A binder for the DUF4176 domain-containing protein faces a chemically mixed site, where strands, helices and loops set aromatic and aliphatic side chains among charged ones. The problem is to bury nonpolar surface without stripping water from polar groups that then find no partner. Here a 93-residue minibinder is varied, and each design is compared with the baseline, the best design so far. All structures and changes in binding are computed, and none is confirmed by measurement.

Target sequence: MNVLPIGSVVRLKNGDVKLMILNRAPLYNKNGIIGYFDYSACIYPTGKVEEQVYFFNHENIEEIYFEGYIDEEEELFQKQYQLKMKDIPYERFKIEVSVK

Starting binder sequence: SNILAVSFKKSMTREENKREYFRFVEEFKERTGEKNVDYDELEEKLDEFLDLFEENPDMDFLFAFDLSGPIGYDDLVLMLEAAALFLRQMNSN

Predicted structure:
Amino acid sequence: MNVLPIGSVVRLKNGDVKLMILNRAPLYNKNGIIGYFDYSACIYPTGKVEEQVYFFNHENIEEIYFEGYIDEEEELFQKQYQLKMKDIPYERFKIEVSVK
Amino acid sequence: SNILAVSFKKSMTREENKREYFRFVEEFKERTGEKNVDYDELEEKLDEFLDLFEENPDMDFLFAFDLSGPIGYDDLVLMLEAAALFLRQMNSN
Repeated sequence: MNVLPIGSVVRLKNGDVKLMILNRAPLYNKNGIIGYFDYSACIYPTGKVEEQVYFFNHENIEEIYFEGYIDEEEELFQKQYQLKMKDIPYERFKIEVSVK
Repeated sequence: SNILAVSFKKSMTREENKREYFRFVEEFKERTGEKNVDYDELEEKLDEFLDLFEENPDMDFLFAFDLSGPIGYDDLVLMLEAAALFLRQMNSN
């Protein structure tokens, strides 16, 4: 499965807020235990204000409003992502509620 | 917010990524109360990670730290080591 590009605008299940994707496969340290999520995102259209960032996985998405820009660099990222995730040594965490 | 994060970007030079990382380290110290940062060790671990990061031109990285529980200097080192391990599996020899 391909991941959404940076800049994609989505909404999560049971949420009303639009989110814009910032990173794919962010690493997350939860009290010394390292894992990852599929995405990090900020609030759309406000952008990243201070440290207001949301972490979630693809299955947490209810609606995709906009799919971000895809060029040759994004296509290469998608290939590297598929290779990397095959042998990732860390657990994928489940969704975290917003920390702000 | 109980989350602190720092990014490493392909669009930035090595020097810029290092500057942003050490700016983040000062914020980490302030938010956690950590006083005992071994800057020489951190820079050594950061350089090891950045060597690997630069070998893979198509990935940005985000490190996120959940401050809702006990977290300190060792977690800075652990995250750099974890990211390096991750990249070594991608950059198979």

## Design 1: position 85

The first substitution is Leu85 to Arg, in the binder's third helix. The starting design cannot be placed reliably on the target, so the leucine's contacts are unknown. The predicted verdict on binding: greatly improved. Arg85 rests against target Pro89, and may suit a partly exposed position by pairing a nonpolar stem with a charged tip. This design becomes the baseline.

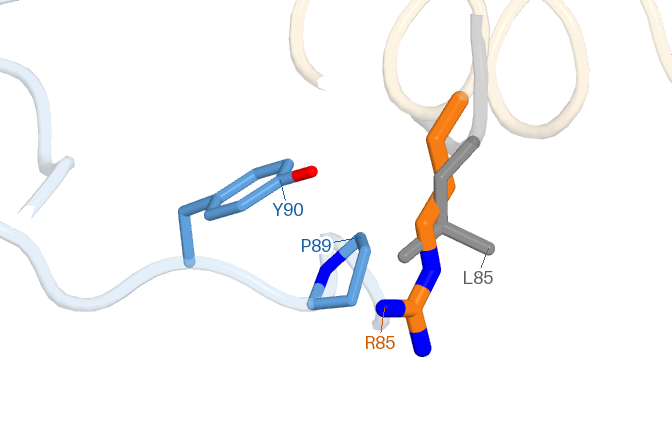
Leu85 to Arg near target Pro89 and Tyr90, with the old side chain gray, the new one orange and target residues blue. In every panel, a dashed line is a polar contact in that particular model; some don't hold up in repeat predictions, and the text doesn't count them.

## Design 2: positions 66 and 83

Asp66 to Met accompanies Ala83 to Phe. Asp66, in the binder's second strand, packs and hydrogen-bonds with target Tyr28 and pairs backbones with Asn29, while helical Ala83 grazes target Leu27. Should the binder carry both, its predicted affinity falls sharply. No reliable complex emerges, and neither substitution can be blamed alone.

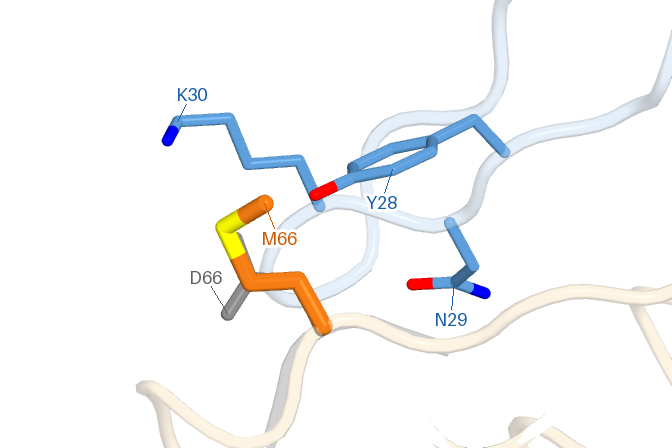
Asp66 to Met, overlaid on the earlier pose, near target Tyr28, Asn29 and Lys30.

## Design 3: position 82

Ala82 to Ser alters a third-helix residue lying against target Ile34 and Tyr90, its backbone hydrogen-bonded to the latter. If it goes ahead, the baseline is expected to remain the better binder. Serine keeps these contacts, but binder Arg85 loses target Pro89 and binder Phe86 loses target Leu27 and Met85. The hydroxyl may shift the helix, at a cost that new contacts from binder Asn56 and Leu78 do not repay.

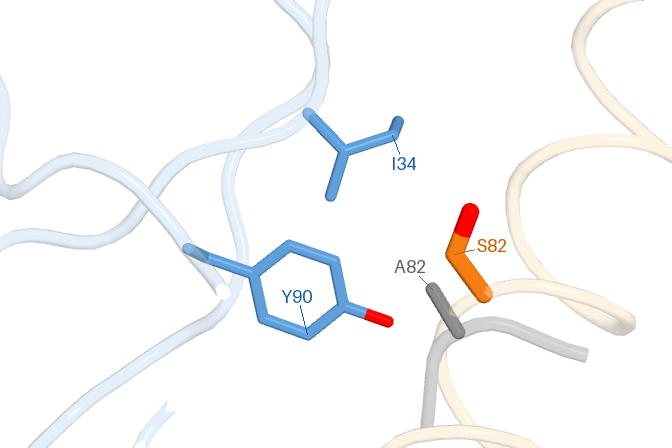
Ala82 to Ser beside target Ile34 and Tyr90.

## Design 4: positions 66 and 93

Asp66 to Asn changes the partner of target Tyr28 and Asn29, and Asn93 to Trp changes the binder's last residue, which brushes target Lys84. Carrying both, the binder is predicted to be far weaker than the baseline. Its placement becomes uncertain, and the lost charge cannot be separated from the added bulk.

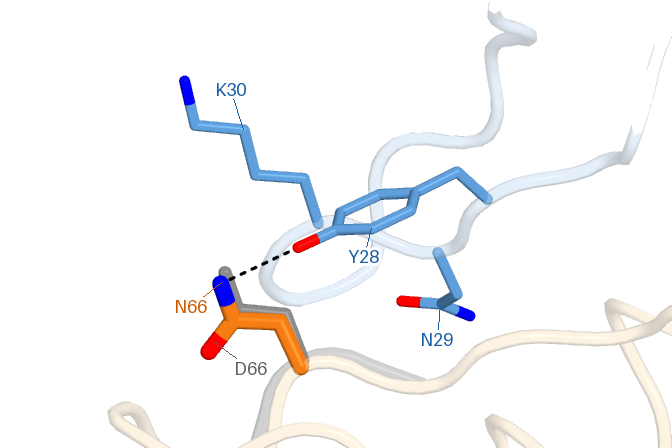
Asp66 to Asn near target Tyr28, Asn29 and Lys30.

## Design 5: position 92

Ser92 to Glu replaces a loop residue whose backbone and side chain both hydrogen-bond to target Lys84. Compared with the baseline, it produces much looser modelled binding. No dependable pose remains. Although glutamate complements lysine in charge, it may be too long to preserve the serine's geometry.

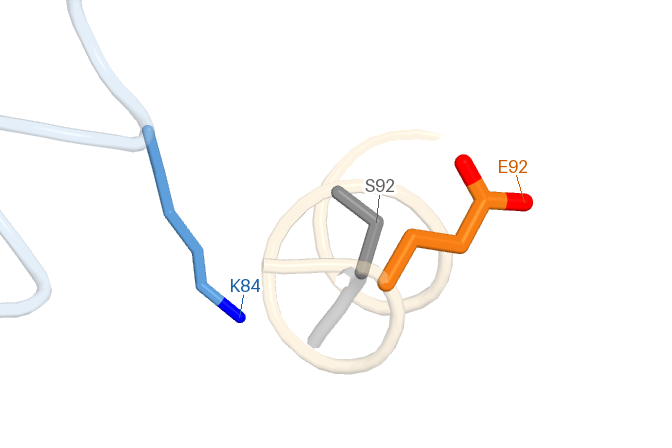
Ser92 to Glu beside target Lys84.

## Design 6: position 86

Phe86 to Tyr adds a hydroxyl to a third-helix ring lodged among target Ala25, Leu27, Met85 and Ile88. Per the model, it probably impairs recognition severely. Tyrosine retains only Met85 and Ile88, and binder Gln89 and Ser92 also lose contacts. The nonpolar patch probably accommodates the hydroxyl poorly.

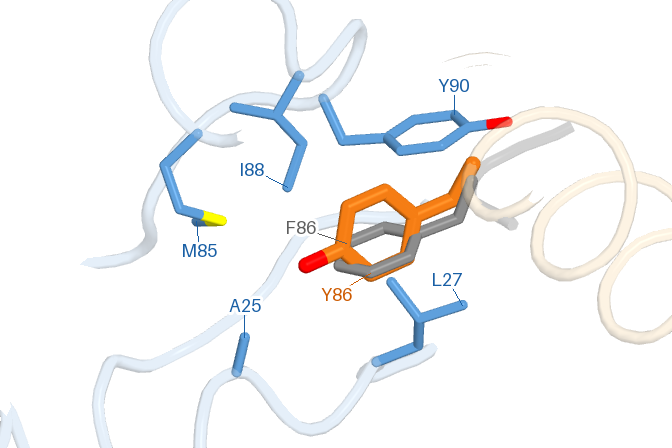
Phe86 to Tyr among target Ala25, Leu27, Met85 and Ile88.

## Design 7: position 7

Ser7 to Met lengthens a first-strand residue that just reaches target Lys48. The computed verdict on binding: about steady. Methionine only skims target Asn23 and Lys48, apparently burying too little to matter, and the baseline keeps serine.

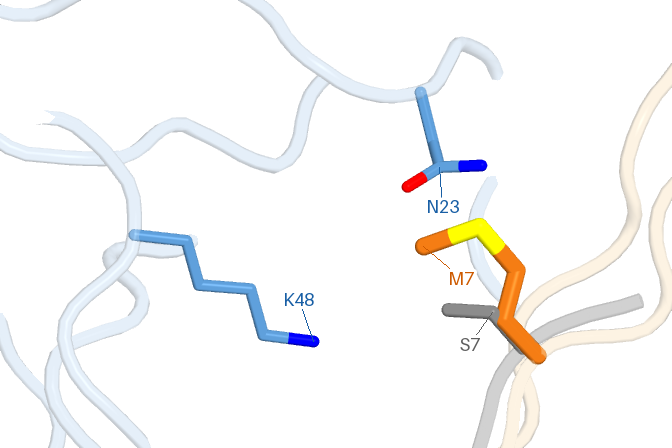
Ser7 to Met near target Asn23 and Lys48.

## Design 8: position 79

Met79 to Phe affects a third-helix side chain fitted against target Leu27, Tyr28, Asn29 and Ile34. Should the binder carry it, affinity is expected to drop steeply. The binder can no longer be placed with confidence, perhaps because a rigid ring cannot follow a contour that flexible methionine fills.

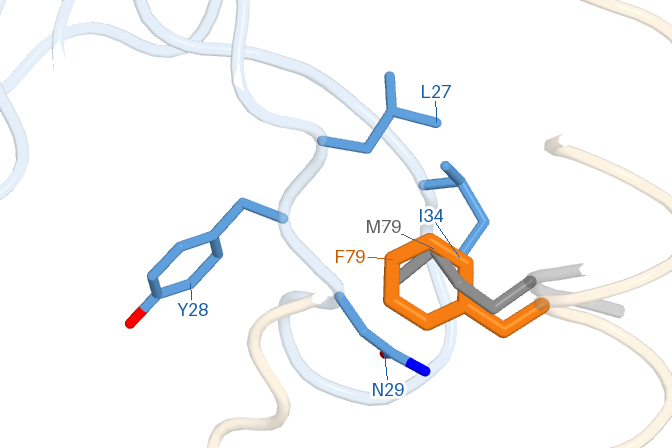
Met79 to Phe among target Leu27, Tyr28, Asn29 and Ile34.

## Design 9: position 62

Leu62 to Val shortens a second-strand residue that contacts target Pro26 and Phe55 and pairs backbones with Leu27. If it goes ahead, the baseline is predicted to be outperformed. Valine keeps Pro26 and the backbone bond while exchanging Phe55 for target Asn23. Its β-branched shape favors strands and may steady the pairing. Val62 joins Arg85 in the baseline.

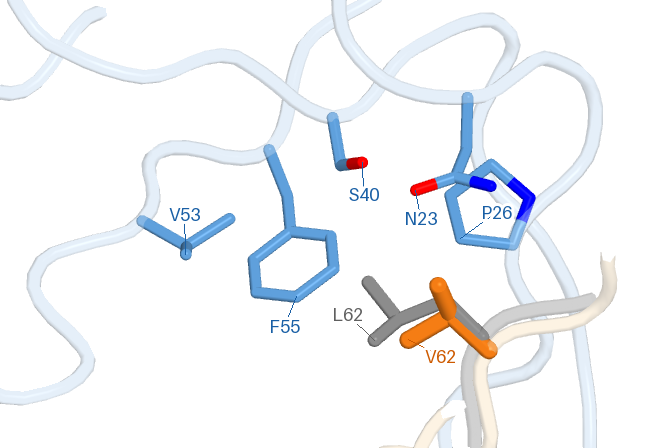
Leu62 to Val near target Asn23, Pro26 and Phe55.

## Design 10: positions 59 and 66

Met59 to Gln alters a loop contact with target Phe77, while Asp66 to Ile removes the carboxylate bonded to target Tyr28. Carrying both, the binder is expected to be much weaker than the baseline. No trustworthy pose results, and losing either interaction could be responsible.

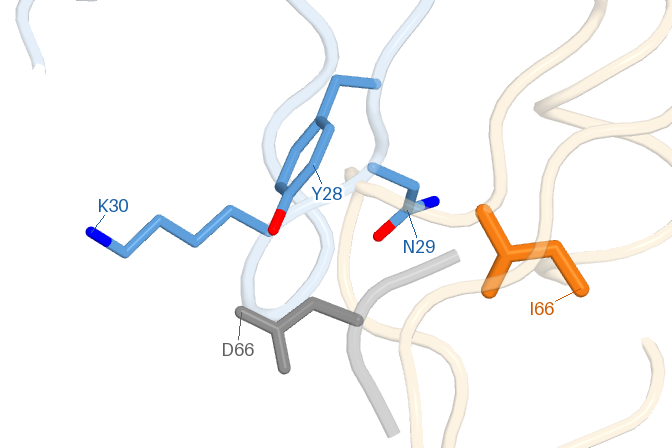
Asp66 to Ile, overlaid on the earlier pose, near target Tyr28, Asn29 and Lys30.

## Design 11: positions 60 and 64

Asp60 to Glu comes with Ala64 to Met. Binder loop residue Asp60 grazes target Asn23, whereas second-strand Ala64 pairs backbones with target Leu27 and Asn29 and sits against Tyr28 and Phe55. Compared with the baseline, the pair produces far looser predicted binding. The pose is unresolved. Methionine could crowd the paired strands, though its effect is not isolated.

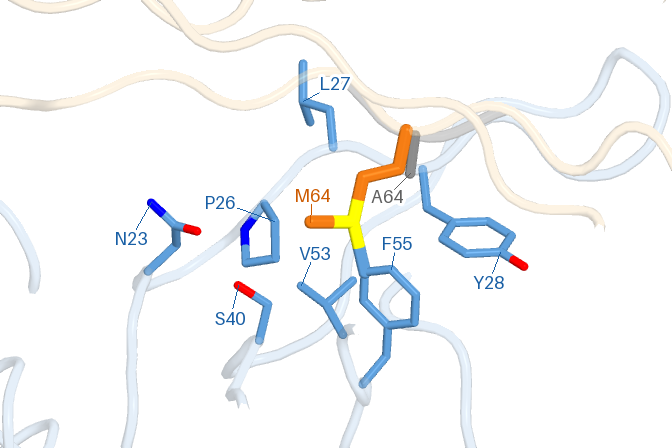
Ala64 to Met near target Leu27, Tyr28 and Phe55.

## Design 12: position 58

Asp58 to Leu replaces a loop carboxylate lying near target Glu73. Per the model, it probably enhances recognition greatly. Leucine settles against target Leu76, Phe77 and Gln80, and binder Asn56 and Met90 gain hydrogen bonds to that glutamine. Relief of charge repulsion, together with new packing, is the likely reason. Leu58 is carried forward.

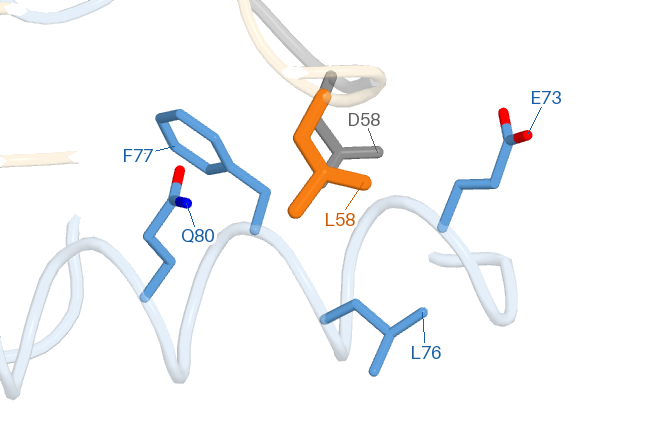
Asp58 to Leu near target Glu73, Leu76, Phe77 and Gln80.

## Design 13: positions 78 and 89

Leu78 to Trp and Gln89 to Tyr both lie in the third helix, where the leucine brushes target Ile34 and the glutamine contacts target Asp87 and Ile88. The predicted verdict on binding: greatly worsened. Tryptophan still only brushes Ile34, while tyrosine adds hydrogen bonds with target Lys84 and packing against Lys84 and Pro89. These contacts do not explain the decline.

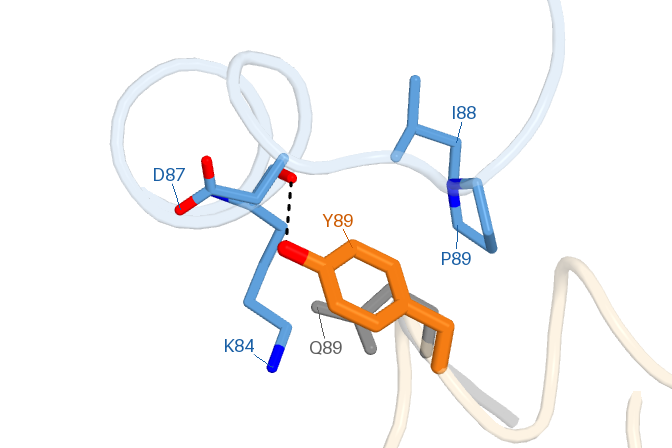
Gln89 to Tyr near target Lys84, Asp87, Ile88 and Pro89.

## Design 14: position 58

Leu58 to His puts a polar ring where leucine meets target Leu76, Phe77 and Gln80. Should the binder carry it, computed affinity holds roughly steady. Histidine reaches the same residues, suggesting that packing without negative charge matters more than strict hydrophobicity. The baseline retains leucine.

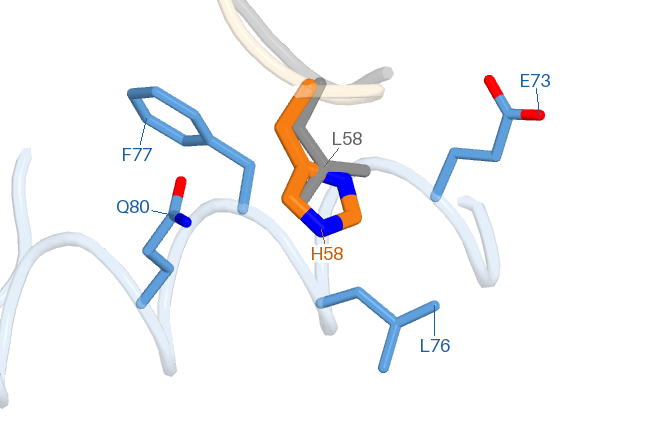
Leu58 to His near target Glu73, Leu76, Phe77 and Gln80.

## Design 15: position 56

Asn56 to Ser shortens a loop residue hydrogen-bonded to target Gln80. If it goes ahead, the baseline remains the better predicted binder. Serine makes no lasting contact and is probably too short to reach. Binder Leu58 also loses target Gln80, and binder Phe63 loses target Leu27.

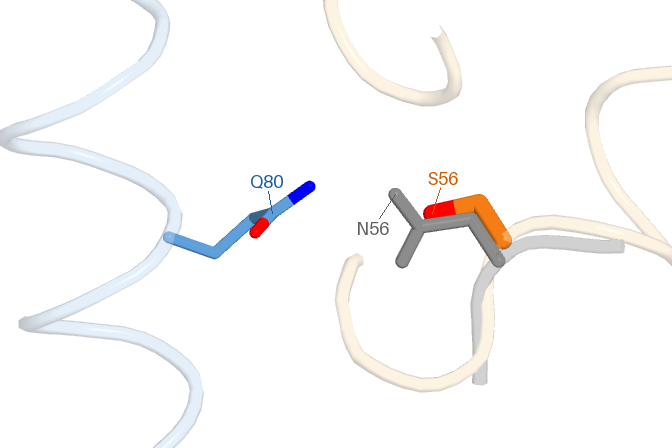
Asn56 to Ser beside target Gln80.

## Design 16: position 86

Phe86 to Thr removes a ring that now contacts target Leu27, Met85, Ile88 and Tyr90. Carrying it, the binder is modelled as far weaker than the baseline. Threonine scarcely reaches Leu27, Ile88 and Tyr90, and binder Arg85 and Met90 lose some packing. The smaller side chain presumably leaves the patch underfilled.

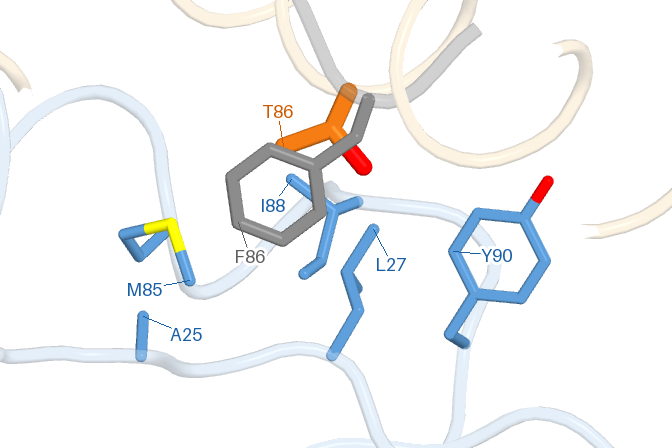
Phe86 to Thr among target Leu27, Met85, Ile88 and Tyr90.

## Design 17: positions 61 and 89

Phe61 to Met changes a second-strand contact with target Leu27, and Gln89 to Val a helical contact with target Asp87 and Ile88. Compared with the baseline, they produce tighter predicted binding. Both positions keep their partners, while binder Phe86 gains target Ala25 and binder Phe63 loses target Leu27. Subtle repacking may be responsible, but neither substitution can be credited alone. Both are kept.

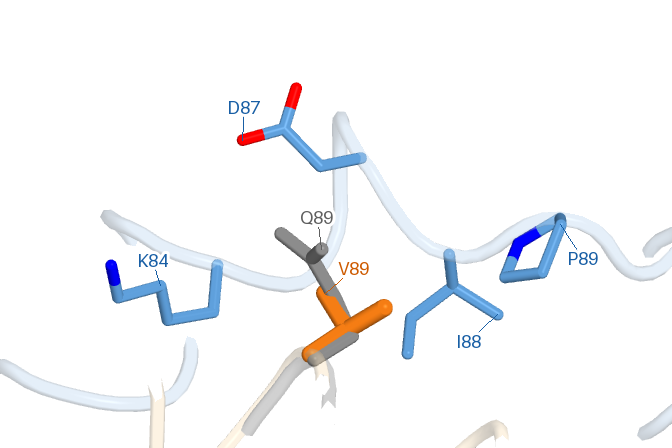
Gln89 to Val near target Asp87 and Ile88.

## The resulting interface

Design 17 is the best overall, with far stronger predicted binding than the start. It carries Asp58 to Leu, Phe61 to Met, Leu62 to Val, Leu85 to Arg and Gln89 to Val.

Final binder sequence: SNILAVSFKKSMTREENKREYFRFVEEFKERTGEKNVDYDELEEKLDEFLDLFEENPLMDMVFAFDLSGPIGYDDLVLMLEAAARFLRVMNSN

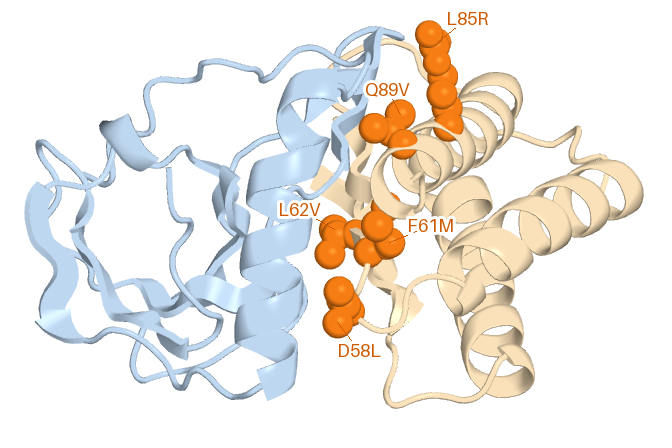
The final complex, with the target pale blue, the binder pale orange and side chains that differ from the start as orange spheres.

The predictions favor a binder strand that pairs with the backbone of target Leu27 and Asn29 through positions 62, 64 and 66. Valine is preferred to leucine at 62. Binder Ala64 and Asp66 are prudent to keep, although their replacements are tested only alongside other substitutions.

In the binder's third helix, the predictions favor closely fitted nonpolar side chains: flexible methionine at 79, small alanine at 82 and phenylalanine at 86, flanked by arginine at 85. Valine at 89 is supported only together with methionine at strand position 61. In the binder's loops, they favor leucine or histidine at 58, asparagine at 56 to reach target Gln80, and serine at 92 to bond with target Lys84.

The same predictions argue against a carboxylate at binder position 58 or 92, a hydroxyl at 82 or 86, and a bulky ring at 79. Added size or extra contacts alone are a poor guide to predicted affinity here, where each side chain appears to need the shape and polarity of the space it occupies.